# Side-chain choices in a minibinder for an ESAT-6-like protein

Target, an ESAT-6-like protein from bacteria: MAKDTRVSGSEFYLDTASFDEAAKLCKDLAEKMTSLKNNMDGKKNNLMFSWAGAGRDMFEKKYRVLSQQFGDLSDDLKDISESIYQMEQEYIQADTDLAKALDGSDNRY

Starting binder: MADDDSDDSRRTLLEIDAEVRKIDKLVDRPSDSADIAILLFIIEQFVVGRLRRRIRKIARIVKS

The two are predicted to dock like this:
Amino acid sequence: MAKDTRVSGSEFYLDTASFDEAAKLCKDLAEKMTSLKNNMDGKKNNLMFSWAGAGRDMFEKKYRVLSQQFGDLSDDLKDISESIYQMEQEYIQADTDLAKALDGSDNRY
Amino acid sequence: MADDDSDDSRRTLLEIDAEVRKIDKLVDRPSDSADIAILLFIIEQFVVGRLRRRIRKIARIVKS
Repeated sequence: MAKDTRVSGSEFYLDTASFDEAAKLCKDLAEKMTSLKNNMDGKKNNLMFSWAGAGRDMFEKKYRVLSQQFGDLSDDLKDISESIYQMEQEYIQADTDLAKALDGSDNRY
Repeated sequence: MADDDSDDSRRTLLEIDAEVRKIDKLVDRPSDSADIAILLFIIEQFVVGRLRRRIRKIARIVKS
């Protein structure tokens, strides 16, 4: 819901919807990537349960690399989402500080 | 400017989402052991690098 409410004086409109949407999209995608990793882990486990032979150990080693790469990608997306959130908080704080500075000559009584 | 970078980041995220959905469907289909092993190898060889580049592009934009 848009924040269109105007308050008299030194308040400013702040549209955080774009930050929230981008952060949520990144977080949701990270969760999807984790779910894909878990699904692939399950398929790998089923494959290895029925596999007997010398190639099994080599396949497991290669699969661990793939699984870790997907985990790393998911973690990277989570870090990006957190960075967007931190940028939003810094922007809100800077806007709040400016509003206080514009109003603050009278706050001693 | 920042609006152009925001649109580029959004487009890149949607491209990643589409690729992840496609991979998820491929992994879920019924397959024998050889098919699954080949699919996982293809993902490791060709898909992970593409996903990593897209994600790093977004990270660069966000941190700029």

Every structure and every effect on binding described here is a computed prediction, not a measurement.

## The middle of the binder's second helix

Round 1. What is the expected effect on binding of mutating the binder's Val48 to Lys?

Result: Binding is expected to fall sharply compared with the starting design, which is the running best. Val48 rests against the target's Gln69 and Phe70, whereas the Lys variant cannot be placed reliably on the target. A charged side chain is probably a poor partner for the nonpolar ring of Phe70.

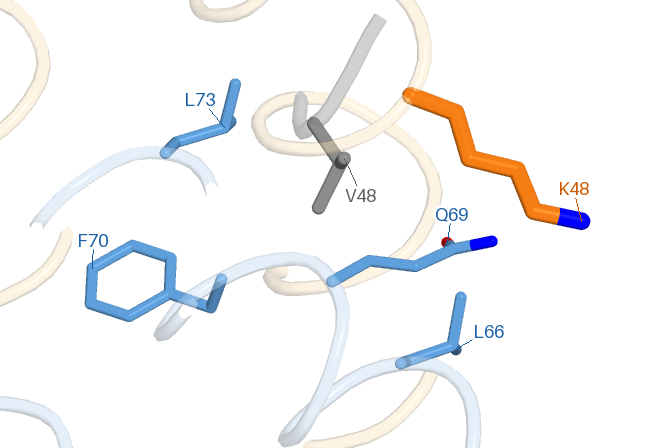
Val48 to Lys near the target's Leu66, Gln69, Phe70 and Leu73, with the old side chain in gray, the new one in orange and target residues in blue. Throughout, dashed lines are the polar contacts of just the one model drawn; the text counts only contacts that most of the models share.

Round 2. How does Val48 to Ile affect the predicted thermodynamic favourability of binding?

Result: It goes down, though less than with Lys. Ile keeps the nonpolar, branched character of Val and adds one carbon, yet the complex is again uncertain. Both replacements are longer than Val, so space beside the target's Gln69 and Phe70 may be limited. Val48 stays.

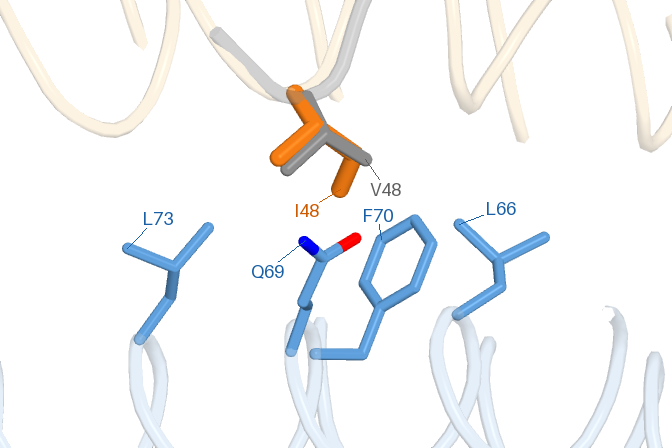
Val48 to Ile, shown with the target's Leu66, Gln69, Phe70 and Leu73.

## Positions across both binder helices

Round 3. Would you expect Arg10 to Tyr, early in the first helix, to loosen the binder's hold?

Result: Yes, the predicted hold loosens. Arg10 forms a salt bridge with the target's Glu21, while Tyr lies against Glu21 and Leu25 with no charge to offer. Elsewhere, the binder's Val62 gains the target's Ser83 and Met87, and the binder's Leu51 leaves the target's Phe70. The new packing apparently does not repay these losses, and Arg10 is kept.

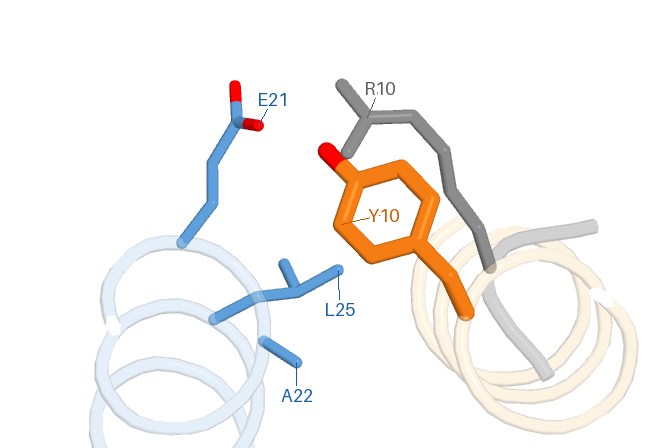
Arg10 to Tyr beside the target's Glu21, Ala22 and Leu25.

Round 4. What impact does Asp28 to Tyr, at the far end of the first helix, have on modelled binding strength?

Result: Modelled strength decreases greatly. Asp28 makes a hydrogen bond to the target's Asn39, and with Tyr no dependable complex emerges. A short carboxylate is well suited to accept a bond from an amide, and a long aromatic side chain probably cannot reproduce that geometry. Asp28 remains.

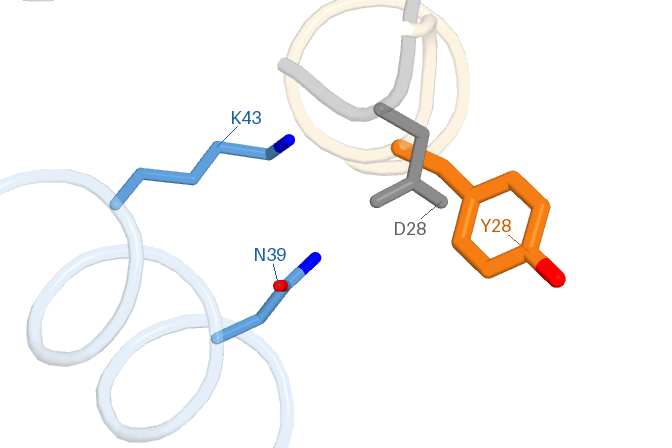
Asp28 to Tyr, with the target's Asn39 and Lys43.

Round 5. What should Val20 to Trp, midway along the first helix, do to binding?

Result: It is expected to diminish binding severely. Val20 nestles against the target's Lys32 and Leu36, but the Trp variant's position on the target is unresolved. The large indole ring likely needs more room than the facing helices leave, so the mutation is dropped.

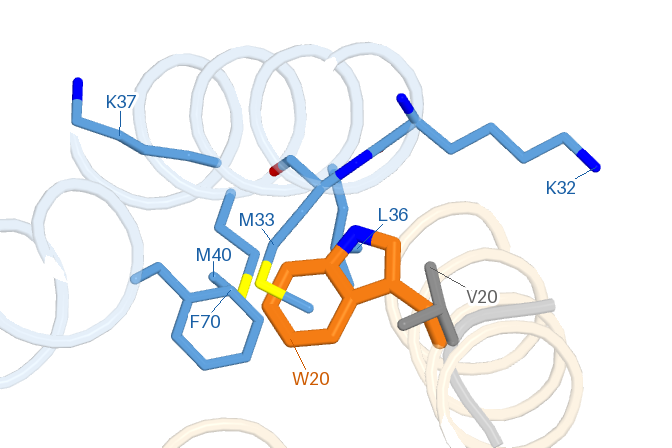
Val20 to Trp, with the variant overlaid on the earlier design's pose, among the target's Lys32, Met33, Leu36 and Met40.

Round 6. Does Glu44 to Trp, in the second helix, make binding more or less favourable in the prediction?

Result: Predicted favourability goes down. Glu44 touches the target's Leu66, and Trp covers Val65 as well. The binder's Leu13 also gains the target's Ala22, and the binder's Val62 gains the target's Ser83 and Met87, while the binder's Leu51 loses the target's Phe70. These contacts do not clearly explain the decline, but they show that touching more residues need not help. Glu44 is retained.

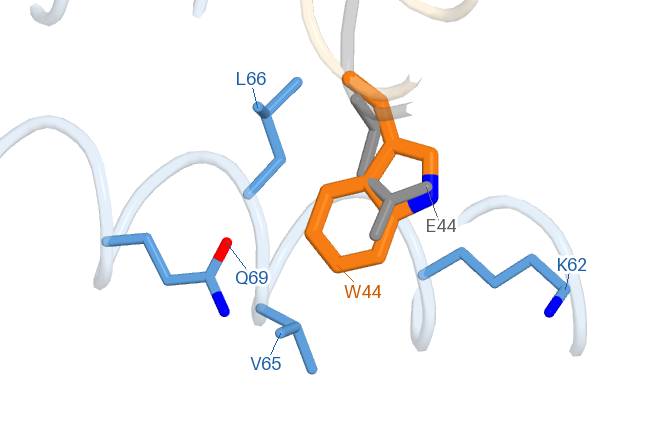
Glu44 to Trp near the target's Lys62, Val65, Leu66 and Gln69.

## The binder's first helix opposite the target's Leu36 and Asn39

Round 7. Is Asp24 to Tyr likely to loosen the binder's grip?

Result: Yes, the computed grip is far looser. Asp24 both leans on the target's Leu36 and hydrogen-bonds to its Asn39. The Tyr variant yields no trustworthy arrangement, plausibly because it gives up the short polar group that reaches Asn39. The running best is unchanged.

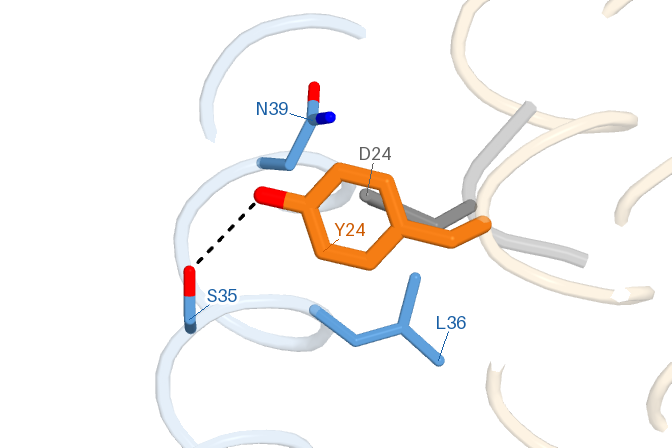
Asp24 to Tyr facing the target's Ser35, Leu36 and Asn39.

Round 8. How does predicted binding strength respond to Val27 to Phe?

Result: Predicted strength decreases. Val27 sits against the target's Asn39, Met40 and Lys43. Phe keeps Met40 and Lys43 but loses Asn39, and the neighbouring binder residue Asp28 loses its hydrogen bond to Asn39 too. The binder's Val62 picks up the target's Ser83. The rigid ring seems to disturb the fit around Asn39, and Phe is not adopted.

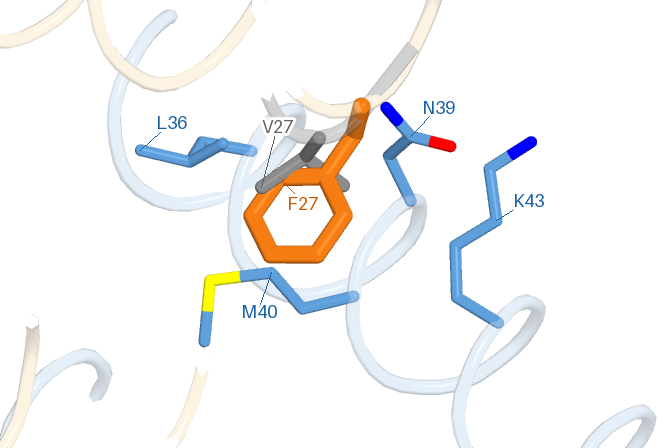
Val27 to Phe among the target's Leu36, Asn39, Met40 and Lys43.

Round 9. What effect on binding is expected from Asp24 to Phe?

Result: A large drop is expected, and the way the chains meet becomes uncertain. Phe could in principle cover the target's Leu36, but its side chain cannot replace the hydrogen bond from Asp24 to the target's Asn39. Since Tyr fares similarly, the cause is probably the exchange of a small carboxylate for a ring, with or without a hydroxyl. Asp24 stays.

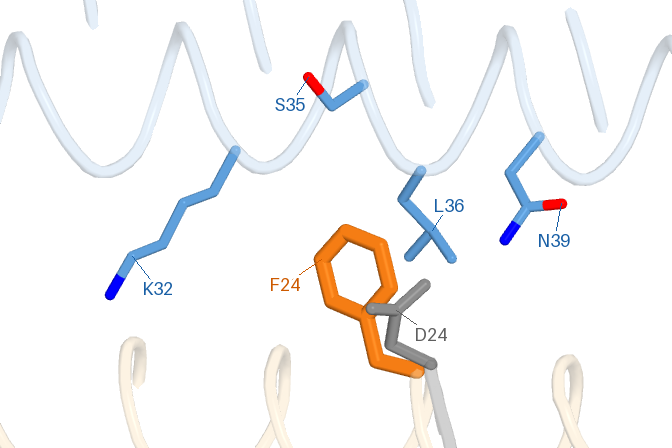
Asp24 to Phe, with the target's Lys32, Ser35, Leu36 and Asn39.

Round 10. How is the computed favourability of binding affected by Ile23 to Val?

Result: It is essentially unaffected in the prediction. Both side chains touch the target's Leu36, so the extra carbon of Ile appears to contribute little. With no clear gain, the running best keeps Ile23.

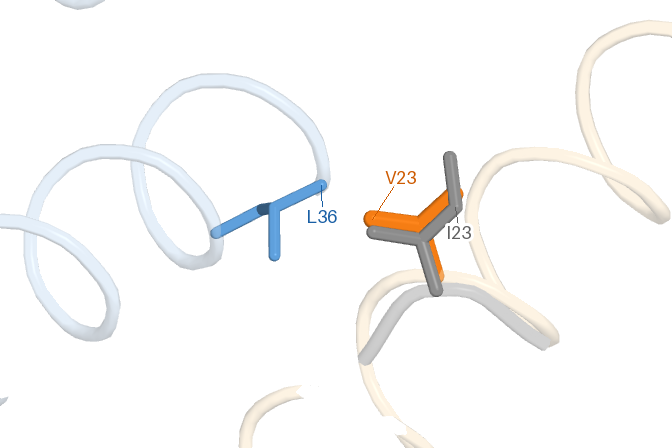
Ile23 to Val next to the target's Leu36.

## The two ends of the binder's second helix

Round 11. Would you expect Ile58 to Ser to loosen the hold on the target?

Result: Yes, it is predicted to loosen greatly. Ile58, late in the second helix, makes a hydrophobic contact with the target's Ile80, and the Ser variant has no reliable bound arrangement. Small, polar Ser would probably leave that surface uncovered, and it may also weaken the binder's own core. Ile58 is kept.

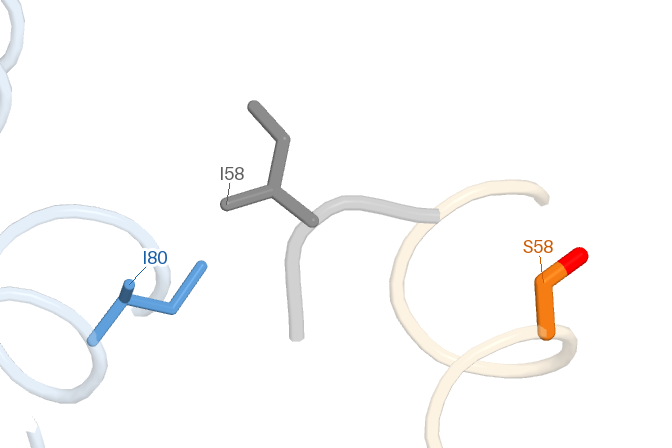
Ile58 to Ser, with the variant overlaid on the earlier design's pose, beside the target's Ile80.

Round 12. What is the impact of Ala37 to Glu, early in the second helix, on modelled binding strength?

Result: Modelled strength decreases steeply. Ala37 only grazes the target's Leu47 and Phe59, yet with Glu the complex can no longer be predicted with confidence. The likely reason is that a larger, charged group is pushed against a nonpolar patch. Even a light contact can restrict what a position accepts, and Ala37 remains.

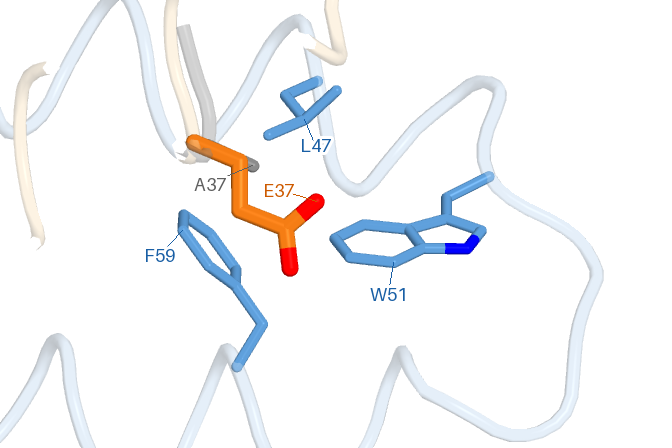
Ala37 to Glu near the target's Leu47, Trp51 and Phe59.

## Along the binder's first helix

Round 13. What is Leu13 to Ala expected to do to binding?

Result: It is expected to diminish binding. Leu13 fits against the target's Leu25 and Cys26, while the Ala variant's placement is doubtful. A lone methyl group is probably too short to reach this hydrophobic surface, so Leu13 stays.

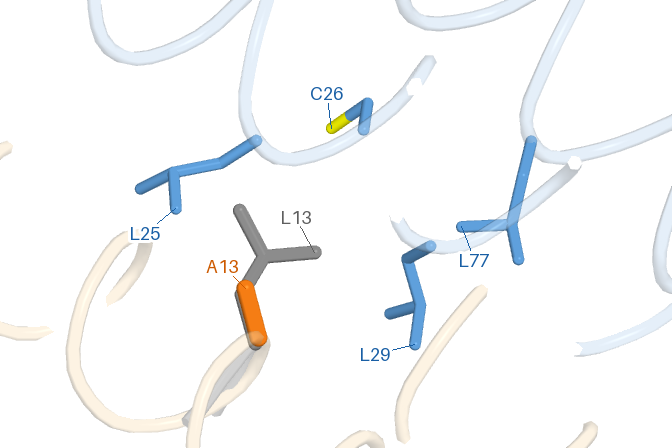
Leu13 to Ala, shown with the target's Leu25, Cys26, Leu29 and Leu77.

Round 14. Which way does Val27 to Ala move the predicted favourability of binding?

Result: It goes down a long way. Val27 meets the target's Asn39, Met40 and Lys43, and no convincing complex is found with Ala. Shortening the side chain likely leaves a gap over Met40 and the nonpolar stem of Lys43. The starting design is still the running best.

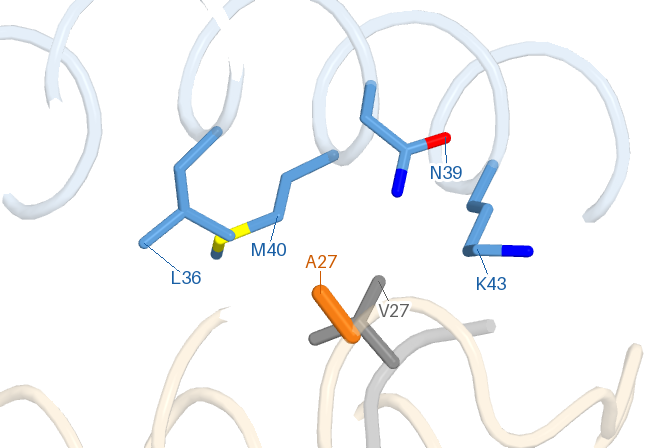
Val27 to Ala among the target's Leu36, Asn39, Met40 and Lys43.

Round 15. Would you expect Val27 to Leu to loosen the binder's hold?

Result: No, the predicted hold tightens greatly. Leu keeps the contacts of Val with the target's Asn39, Met40 and Lys43, and a backbone hydrogen bond with Lys43 appears. The binder's Val20 also gains the target's Met33, although the binder's Leu13 slips off the target's Leu25.

Leu seems to supply the reach that Ala lacks without the rigid bulk of Phe. It also favours helices more than Val does, which may help. This mutation is carried forward in the new running best.

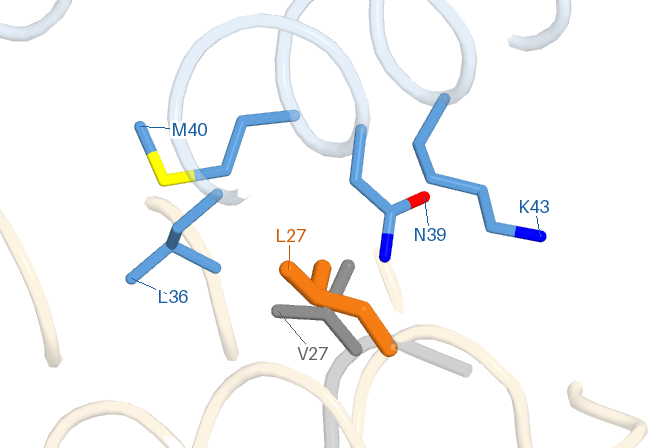
Val27 to Leu among the target's Leu36, Asn39, Met40 and Lys43.

Round 16. What impact does Ser6 to Val, near the start of the first helix, have on computed binding strength?

Result: Computed strength increases over the Leu27 design. Ser6 has no lasting contact with the target, whereas Val settles against its Ser18 and Phe19. The binder's Leu13 regains the target's Leu25 and the binder's Leu14 joins it there, while the binder's Val62 loses the target's Ile80. A small hydrophobic group beside Phe19 probably anchors this end of the helix. Val6 joins Leu27 in the running best.

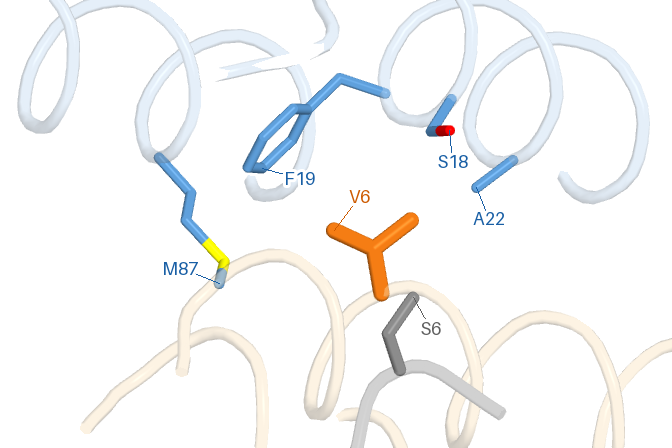
Ser6 to Val beside the target's Ser18, Phe19, Ala22 and Met87.

Round 17. What is the expected effect of Asp24 to Trp on binding?

Result: It is expected to diminish binding relative to the design with Val6 and Leu27. Trp spreads over the target's Ser35, Leu36 and Asn39, but the hydrogen bond from Asp24 to Asn39 is gone. The binder's Val20 also loses the target's Lys32, Met33 and Leu36, while the binder's Leu40 gains the target's Leu66.

As with Tyr and Phe, losing the polar bond is a likely cost, and this ring may also lever the neighbouring helical turn away. The decline is smaller than with those residues, but the parent design differs, so they are not directly comparable. Asp24 stays.

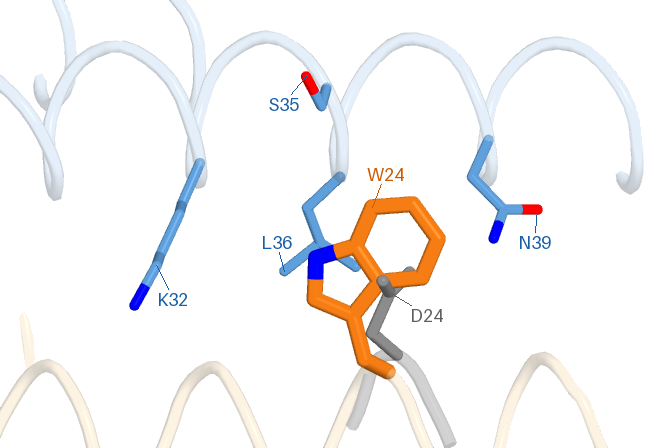
Asp24 to Trp facing the target's Lys32, Ser35, Leu36 and Asn39.

## What this target wants from a binder

The best design overall carries Ser6 to Val and Val27 to Leu. It has a confidently modelled interface and is predicted to bind far better than the starting design.

Final binder: MADDDVDDSRRTLLEIDAEVRKIDKLLDRPSDSADIAILLFIIEQFVVGRLRRRIRKIARIVKS

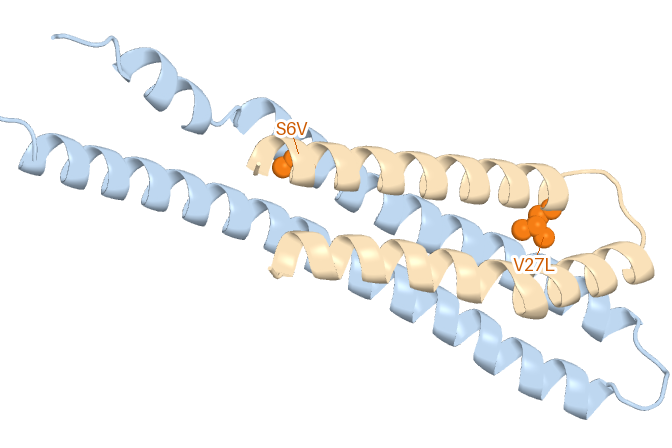
The whole final complex, with the target in pale blue, the binder in pale orange and the side chains that differ from the start as orange spheres.

The predictions favour aliphatic side chains matched in size to each site. On the binder's first helix, these are Val6 against the target's Phe19, Leu13 against its Leu25 and Cys26, Val20 against its Lys32, Met33 and Leu36, and Leu27 against its Asn39 and Met40. Binder position 23 accepts Ile or Val. On the second helix, they favour small Ala37 by the target's Leu47, compact Val48 by its Phe70, and hydrophobic Ile58 on its Ile80. The binder's Leu40, Ile43, Leu51, Ile55 and Val62 extend this nonpolar face, though none was mutated.

The predictions also favour keeping the binder's Asp24 and Asp28 as hydrogen-bond partners for the target's Asn39. Arg10 fares better than Tyr beside the target's Glu21, although its salt bridge gives way to simple packing in the final model. Glu44 is preferred to Trp, and the binder's untested Asp17 pairs with the target's Lys32.

The changes to avoid, according to the predictions, are Glu at binder position 37, Lys or Ile at 48, and shrinking the hydrophobic side chains at 13, 27 or 58. Aromatic replacements lower predicted binding wherever they are tried, at binder positions 10, 20, 24, 27, 28 and 44, even when they touch more of the target.